# Editing an antibody Fv against a SPOR domain-containing protein

The target is a SPOR domain-containing protein from Paracoccaceae: MQIGIFSVEANANRAVDTLKKAGVTASARKETTQGKTWWSVTATGPAPRDALLAKVKGLGFTDAYLIR

The starting Fv, with each chain numbered sequentially: VH: EVQLVESGGGLVQPGGSLRLSCAASGFTISSSDMHWVRQATGKGLEWVSGIDKYGYRQYPDSVKGRFTISRENAKNSLYLQMNSLRAGDTAVYYCARLTEPGFDGAREMAVWGQGTTVTVSS VL: DIQMTQSPSTLSASVGDRVTITCRASQSVLEFLAWYQQKPGKAPKLLIYKITNLHSGVPSRFSGSGSGTEFTLTISSLQPDDFATYYCKQKYKGITFGQGTKVEIK

Backbone model:
Amino acid sequence: MQIGIFSVEANANRAVDTLKKAGVTASARKETTQGKTWWSVTATGPAPRDALLAKVKGLGFTDAYLIR
Amino acid sequence: EVQLVESGGGLVQPGGSLRLSCAASGFTISSSDMHWVRQATGKGLEWVSGIDKYGYRQYPDSVKGRFTISRENAKNSLYLQMNSLRAGDTAVYYCARLTEPGFDGAREMAVWGQGTTVTVSS
Amino acid sequence: DIQMTQSPSTLSASVGDRVTITCRASQSVLEFLAWYQQKPGKAPKLLIYKITNLHSGVPSRFSGSGSGTEFTLTISSLQPDDFATYYCKQKYKGITFGQGTKVEIK
């Protein structure tokens, strides 16, 4: 599940911390595409995808969506 | 081309109800994140509802419990059911579609309709 | 709710002027900040997303900067097409627009 893509590492880390405090497993990954660097924040969990997505959006991550 | 056309606005008394429609062309509403944004005459923009492609609905406190967003995939249309209307709900109502995310993941309201006017007055 | 406050509410400027509009959030919105332009009788038009990125077709005289709670939109050399109202918008928690800044001809 994609939570967001960040241009600033500190913002990605704050998003991961917010998710962890709410019991959601999350990580940030540095990526480079077309010469630009960003941080992709993803969430995972044992919960069904729909329930996890609803929880994540309820925490304030309105752009969260299922990638695959 | 991609277009959004709002309809269903009109004059309604306080406490009344109205259903707005937004007809989409050039894309599939069911695969898109859609929003309603309103603007009172001479005032700023106010977000009033969103629905994502998975059916998750969001509302600000100002309309929560009174407004319901929905879509009808067969008609490629978005709706806003407005109940318990107040004078403060008088505005032009726009529907808007988020951009598809690029490699930077950005999703912003880049496609807008021209709006439909709702007037709540005695 | 996150409040977005723009400054100034109205400004008068001449063609060629450098124009700066400020947007202040009541709490951090991280980088979930966009700018929109609206002309009378028209729907809003996306200018800038993620603080600094120009939307397709937006002239390079527009730029954005800021972080966290303080953001600016700058027009480096104002053109006749730029007389409009400008809104910032956050989407970190819900969606909130600023009250708008009207850019008028002097």

All structures and binding effects here are predicted by computer, not measured in a laboratory.

## Mutant 1

What happens when VL N53W puts a large aromatic ring in CDR-L2? Predicted affinity falls, so the starting design remains the running best.

VL Asn53 only grazes target Lys36. The mutant cannot be placed reliably on the target, so contacts do not explain the loss.

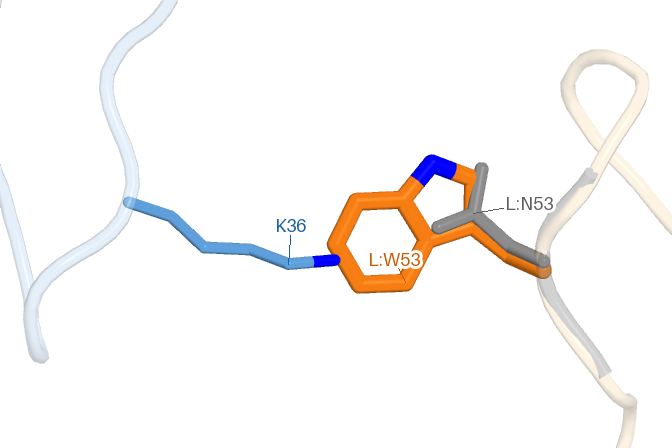
VL N53W overlaid on the earlier design's pose, with the old side chain gray, the new one orange and target Lys36 blue. Only one of the repeated predictions is pictured each time, with dashes for its possible hydrogen bonds; a bond that most other predictions lack is treated as absent in the text.

## Mutant 2

How does the Fv respond to VH P101M, D104V and R107L in CDR-H3, together with VL Y92T in CDR-L3? It is predicted to bind worse, and the edits are dropped.

VH Pro101 and Asp104 make little contact, but VH Arg107 rests against target Asp63 and VL Tyr92 against target Phe61. No dependable model of the new complex emerges. Removing a positive charge beside an acid, or a ring beside another ring, could each be costly.

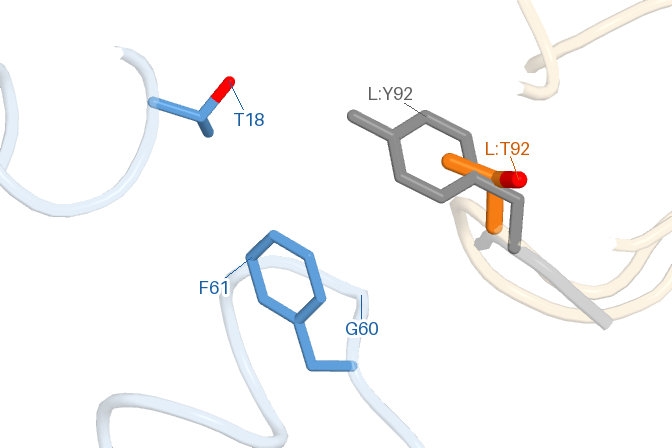
VL Y92T with target Thr18, Gly60 and Phe61.

## Mutant 3

What about VH P101G and D104N with VL L30I and N53T? The set is predicted to weaken binding, leaving the running best unchanged.

Of the four original residues, only VL Leu30 in CDR-L1 makes substantial contact, with target Asn11 and Arg14. The mutant's placement is uncertain. Isoleucine branches closer to the backbone than leucine, and glycine may loosen CDR-H3, but neither effect is isolated.

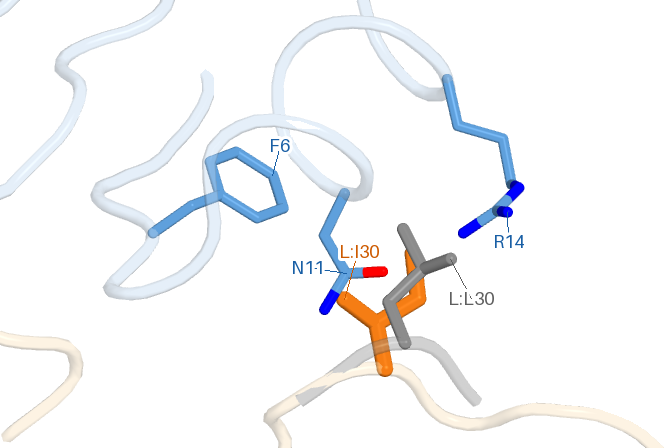
VL L30I with target Phe6, Asn11 and Arg14.

## Mutant 4

Suppose VH Y54D and F103V remove two rings, while VL F32Y and Y92F add one hydroxyl and remove another: what follows? Predicted affinity rises sharply, and this mutant becomes the running best.

VL Tyr32 keeps the old contact with target Phe6 and also reaches target Phe61. VL Phe92 stays on target Phe61 and adds Gly60. The VH edits give up contact: Tyr54 lay against target Leu53, Tyr65 and Leu66 and hydrogen-bonded to the Leu66 backbone, whereas Asp54 keeps only Leu53. VH Phe103 leaned on target Thr33 and Trp38, while valine just brushes Ile5 and Trp38.

Fuller packing around the target's two phenylalanines plausibly outweighs these losses, although no single edit can take the credit.

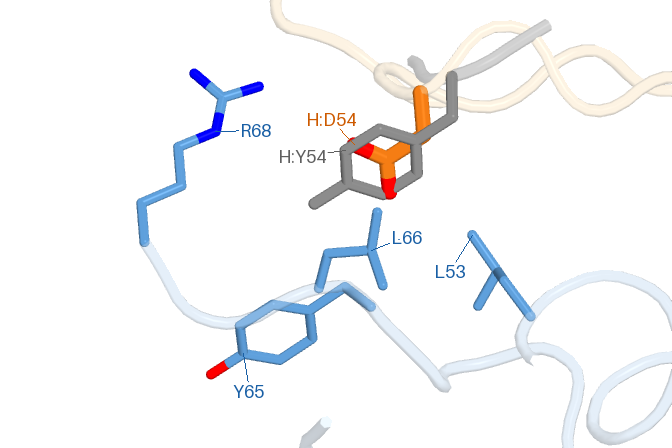
VH Y54D with target Leu53, Tyr65, Leu66 and Arg68.

## Mutant 5

Where does VH Y56R lead when combined with VL K50Q, N53L and F92L? It leads to a large predicted loss, and the running best stays.

Beforehand, VH Tyr56 lies against target Lys57, VL Lys50 hydrogen-bonds to the backbone of target Ile5, and VL Phe92 covers target Gly60 and Phe61. VL Asn53 has no consistent partner. The mutant's contacts cannot be established, but arginine might repel the target lysine, and leucine lacks phenylalanine's flat face.

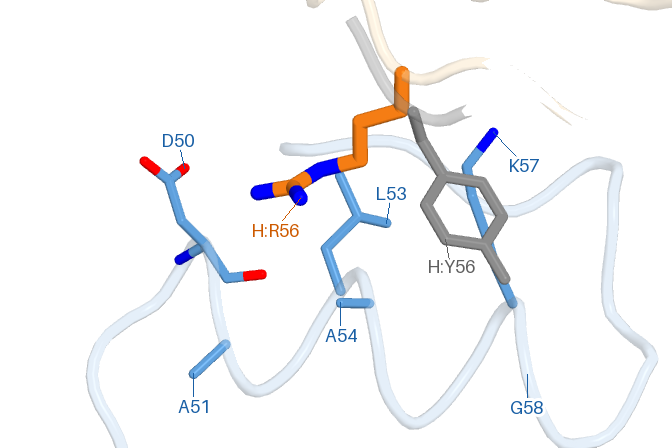
VH Y56R with target Asp50, Leu53, Ala54 and Lys57.

## Mutant 6

What is the effect of VH D54L and G105A with VL L30N and Y32L? The mutant is predicted to bind far worse and is set aside.

In the running best, VL Leu30 and Tyr32 both touch target Phe6 and Phe61, with the leucine also meeting target Arg14. VH Asp54 contacts target Leu53, and VH Gly105 skims target Ile5 and Asp63. The new binding geometry is unresolved, but a polar amide and a missing ring probably suit the two target phenylalanines poorly.

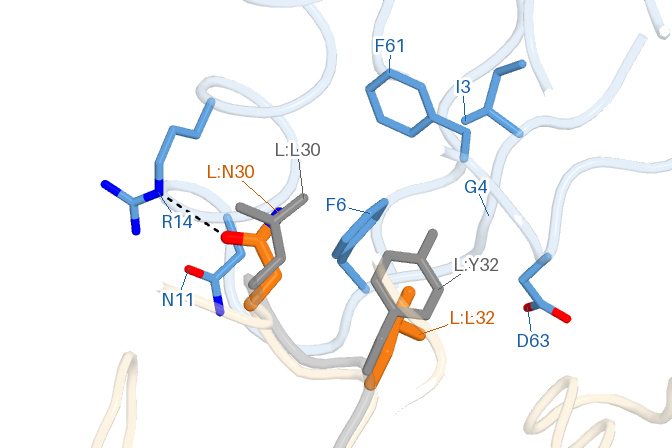
VL L30N and Y32L with target Phe6, Arg14, Phe61 and nearby residues.

## Mutant 7

Does VL S28V, alone in CDR-L1, make a difference? It is predicted to strengthen binding and joins the running best.

Serine has no lasting contact here, whereas valine settles against target Arg14. Arginine carries a hydrocarbon stretch below its charged tip, which may give the small hydrophobic side chain a surface to rest on.

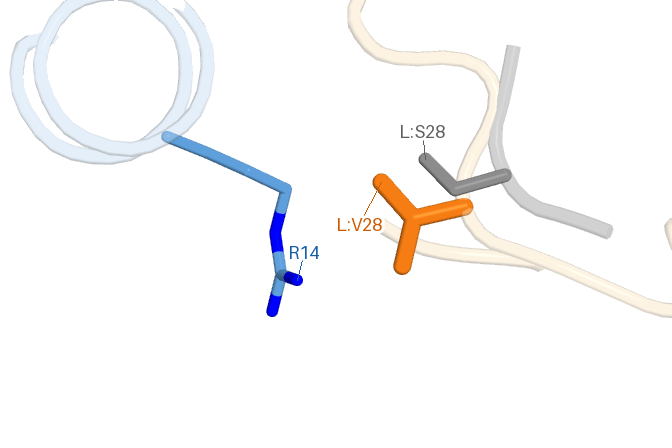
VL S28V with target Arg14.

## Mutant 8

How do the charged replacements VH D104R and G105E and VL Y32R and F92E fare? Predicted affinity falls, and none is kept.

The Fv shifts on the target. VH Arg104 hydrogen-bonds to target Gln34 and meets Trp38, VH Glu105 finds no partner, and CDR-H2 gains contacts with target Tyr65 and Leu66. VL Arg32 trades ring packing for hydrogen bonds to target Thr62 and the Gly60 backbone, while VL Glu92 hardly reaches target Gly60. VL Leu30 also loses target Phe6, Ala15 and Phe61. The new polar bonds apparently cannot replace the hydrophobic packing.

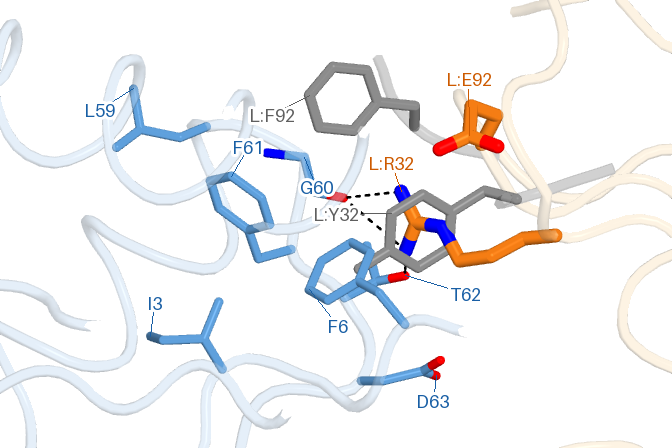
VL Y32R and F92E with target Phe6, Gly60, Phe61 and Thr62.

## Mutant 9

What comes of VH D52N and D104H alongside VL V28F and Y32V? The predicted loss is large, so the running best stands.

VH Asp52 forms a salt bridge with target Lys57; neutral asparagine instead hydrogen-bonds to the backbone of target Thr62. VL Val32 reaches neither target Phe6 nor Phe61. These losses seem to dominate, even though VL Phe28 stays on target Arg14, VH His104 meets target Trp38 and VH Arg107 gains a salt bridge with target Asp63.

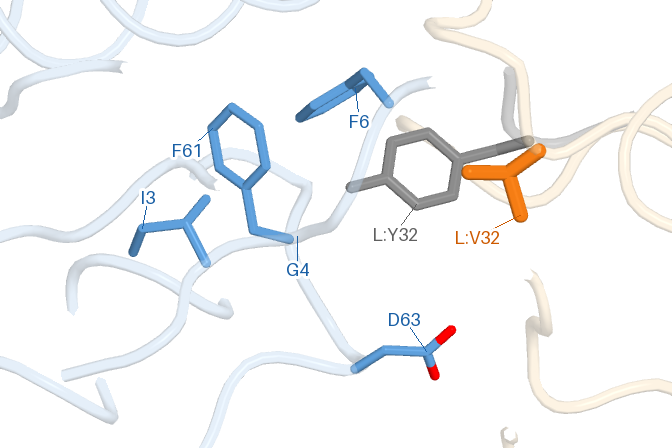
VL Y32V with target Phe6, Phe61 and Asp63.

## Mutant 10

What does VH Q58R do in CDR-H2? Predicted affinity is essentially unchanged, and the running best stays as it is.

Glutamine only brushes target Thr62, while the longer arginine lies against it. A closer contact need not bring a predicted gain.

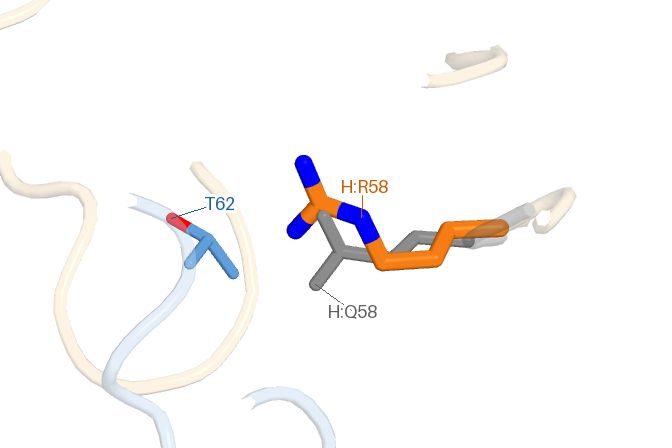
VH Q58R with target Thr62.

## Mutant 11

Which way does the prediction move with VH Y56E and VL L30F, Y32I and F92T? Predicted affinity falls steeply, and the edits are discarded.

Glutamate could in principle pair with target Lys57, where VH Tyr56 rests, but there is no trustworthy structure to show it. Meanwhile, all three VL residues touching target Phe61 change shape: one grows and two lose their rings. Disrupting that cluster is a likely cause.

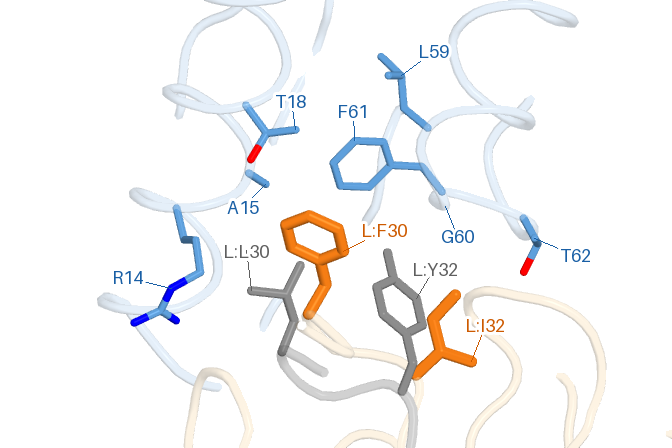
VL L30F and Y32I with target Arg14, Ala15, Thr18 and Phe61.

## Mutant 12

What if VH V103T accompanies VL V28I, L30N and K91Y? Together they are predicted to weaken binding greatly and are not carried forward.

The first two edits roughly preserve shape, near target Ile5 and Arg14 respectively. VL L30N, however, puts a polar group where leucine meets target Phe6, Arg14, Ala15 and Phe61, and VL K91Y removes the charge that pairs with target Asp63. Either could matter, though the mutant cannot be positioned with confidence.

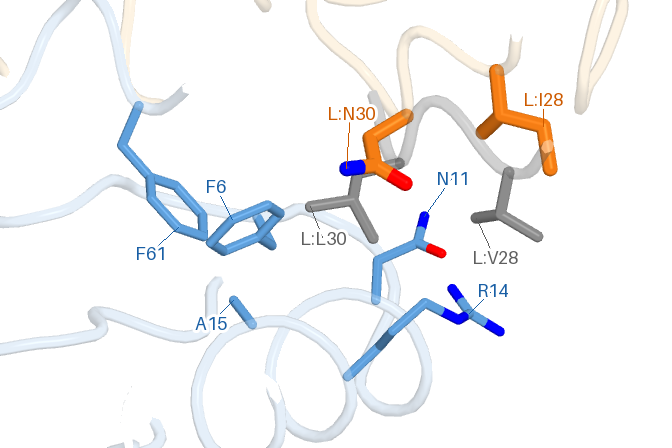
VL L30N and V28I with target Phe6, Arg14, Ala15 and Phe61.

## Mutant 13

How does CDR-L3 respond to VL F92P alone? The mutant is predicted to bind much worse, so phenylalanine stays.

VL Phe92 covers target Gly60 and Phe61, whereas proline merely grazes Gly60. VL Leu30 and Tyr32 lose target Phe61 too, although the tyrosine gains a contact with target Asp63 and a hydrogen bond to the target Ile5 backbone. The ring at VL 92 appears to support its neighbors' packing, and proline may also distort the loop.

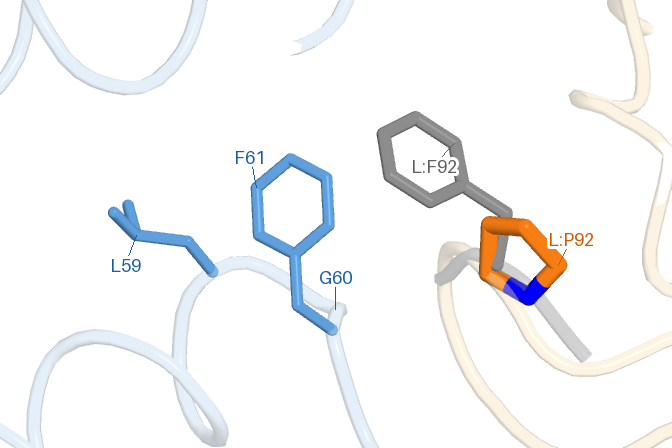
VL F92P with target Leu59, Gly60 and Phe61.

## Mutant 14

What results from VH D52I and Y56E with VL V28Q and F92V? A large predicted loss results, and the running best holds.

Both VH positions let go of target Lys57, and the new glutamate does not replace the salt bridge. VL Gln28 still meets target Arg14, but VL Val92 keeps only target Gly60, and VL Tyr32 slips off target Phe6. With both chains losing contacts, the cause may well be shared.

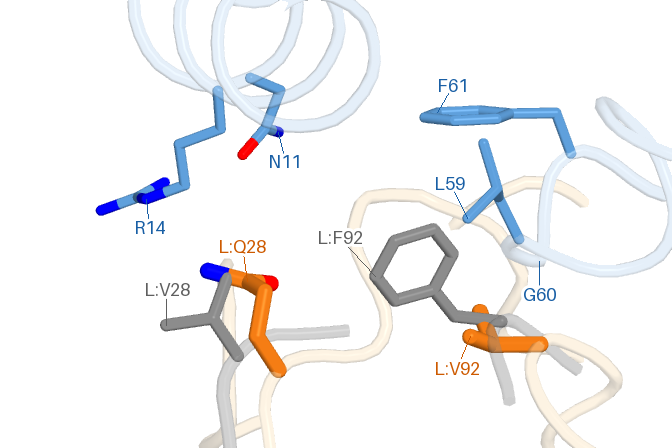
VL F92V and V28Q with target Arg14, Gly60 and Phe61.

## Mutant 15

What happens when only VH changes, through D54N, Y56W, D104E and G105E? Predicted affinity falls a long way, and the set is dropped.

In the running best, VH Asp54 now forms a salt bridge with target Lys57, which VH Tyr56 also touches. Asparagine loses that bridge, and tryptophan sits on target Ala54 instead. Neither CDR-H3 glutamate holds a contact, though VH Arg107 gains a salt bridge with target Asp63. Reduced contact with the target lysine may contribute, as may the extra negative charge in CDR-H3.

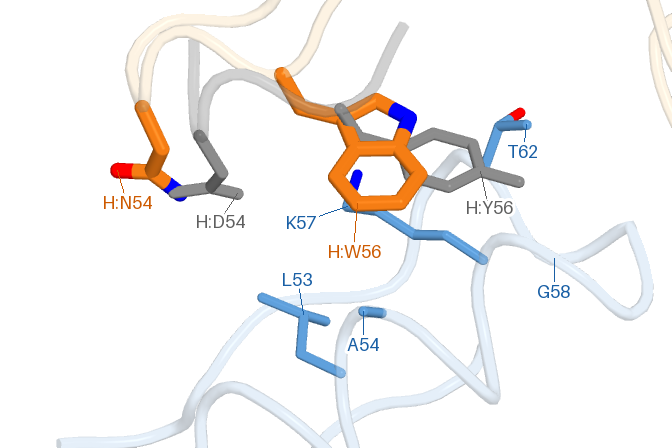
VH Y56W and D54N with target Leu53, Ala54 and Lys57.

## Mutant 16

How does a mutant carrying VH D52S and D54G with VL L30H and F92I compare? It is predicted to bind far worse than the running best, which is retained.

The VH edits remove both acids paired with target Lys57, while the VL edits make one partner of target Phe61 more polar and strip another of its ring. Both pairs are plausible causes, but the modelled complex is too uncertain to show new contacts.

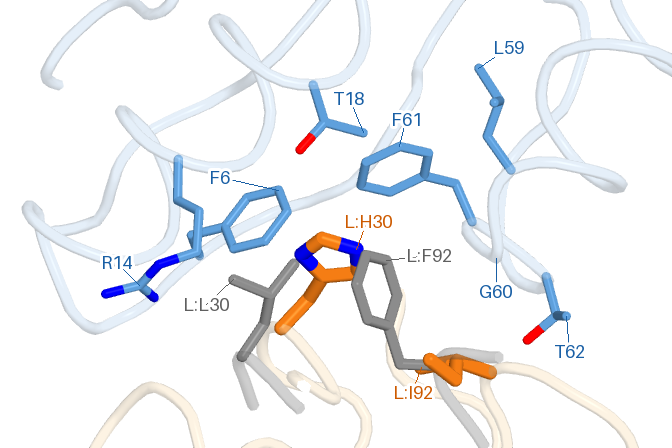
VL L30H and F92I with target Phe6, Arg14, Gly60 and Phe61.

## Mutant 17

What do VH S32Y, K53T, D54Y and Q58R do together? They give a predicted gain, and all four enter the running best.

VH 54 returns to its original tyrosine, exchanging the salt bridge with target Lys57 for packing against target Leu53, Tyr65 and Leu66 and a hydrogen bond to the Leu66 backbone. VH Arg58 rests on target Thr62, as in mutant 10, where it made no clear difference. VH 32, in CDR-H1, and VH 53 have no steady partner before or after.

The restored tyrosine is the likeliest contributor, though it is not tested alone. If so, mutant 4 may have improved despite VH Y54D.

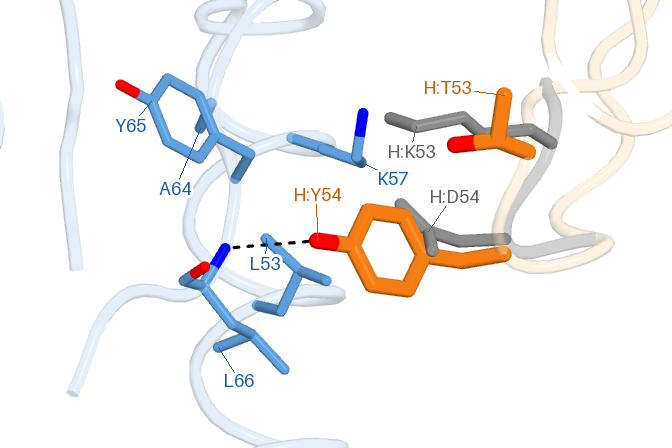
VH D54Y and K53T with target Leu53, Lys57, Tyr65 and Leu66.

## Mutant 18

What does the larger ring of VL F92W bring? It is predicted to weaken binding, so the running best keeps phenylalanine.

Tryptophan retains target Gly60 and Phe61 and adds target Thr18, while VL Val28 regains a contact with target Arg14 that had lapsed. However, VL Leu30 loses target Phe61, VH Tyr54 loses target Tyr65, and VH Tyr56 loses target Lys57. The extra bulk seems to disturb the fit across both chains.

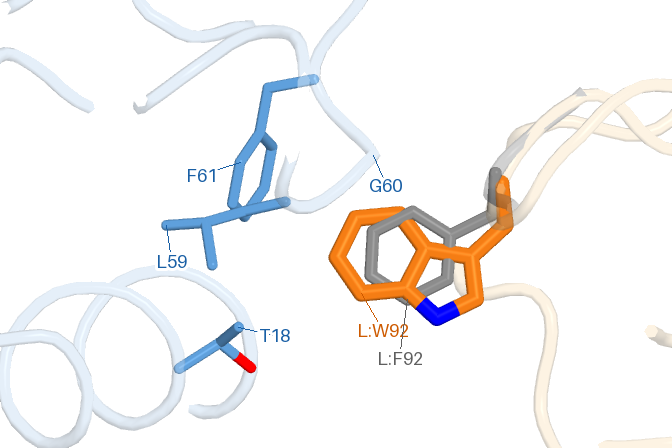
VL F92W with target Thr18, Leu59, Gly60 and Phe61.

## What this target wants from a binder

The overall best is mutant 17, predicted to bind far better than the start, with a confidently modelled interface. It carries VH S32Y, K53T, Q58R and F103V, and VL S28V, F32Y and Y92F.

Its sequence: VH: EVQLVESGGGLVQPGGSLRLSCAASGFTISSYDMHWVRQATGKGLEWVSGIDTYGYRRYPDSVKGRFTISRENAKNSLYLQMNSLRAGDTAVYYCARLTEPGVDGAREMAVWGQGTTVTVSS VL: DIQMTQSPSTLSASVGDRVTITCRASQVVLEYLAWYQQKPGKAPKLLIYKITNLHSGVPSRFSGSGSGTEFTLTISSLQPDDFATYYCKQKFKGITFGQGTKVEIK

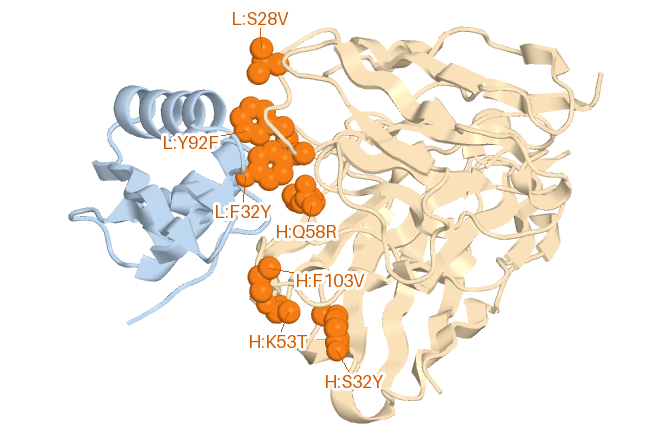
The whole final complex, with the target pale blue, the binder pale orange and side chains that differ from the start as orange spheres.

The predictions favor a closely fitted hydrophobic cluster around target Phe6 and Phe61: leucine at VL 30, tyrosine at VL 32 and phenylalanine at VL 92. The evidence is most direct at VL 92, where proline and tryptophan each lower predicted affinity alone. Valine is favored over serine at VL 28, although its contact with target Arg14 does not persist in the final model.

In CDR-H2, the favored design has an acid at VH 52 paired with target Lys57. A tyrosine at VH 54 covers target Leu53, Tyr65 and Leu66, and another at VH 56 lies along target Leu53, Ala54 and Lys57 while hydrogen-bonding to the target Asp50 backbone. These preferences are inferred from combined edits.

Polar contacts complete the interface. VL Lys91 pairs with target Asp63, which VH Arg107 also touches, and VL Lys50 bonds to the backbone of target Ile5. VL Glu31, never edited, hydrogen-bonds to target Ser7, Asn11 and the Val8 backbone.

The predictions disfavor combinations that put small or charged residues in the VL cluster or take away the CDR-H2 contacts with target Lys57. They also disfavor extra bulk that wins one contact at the expense of the surrounding packing.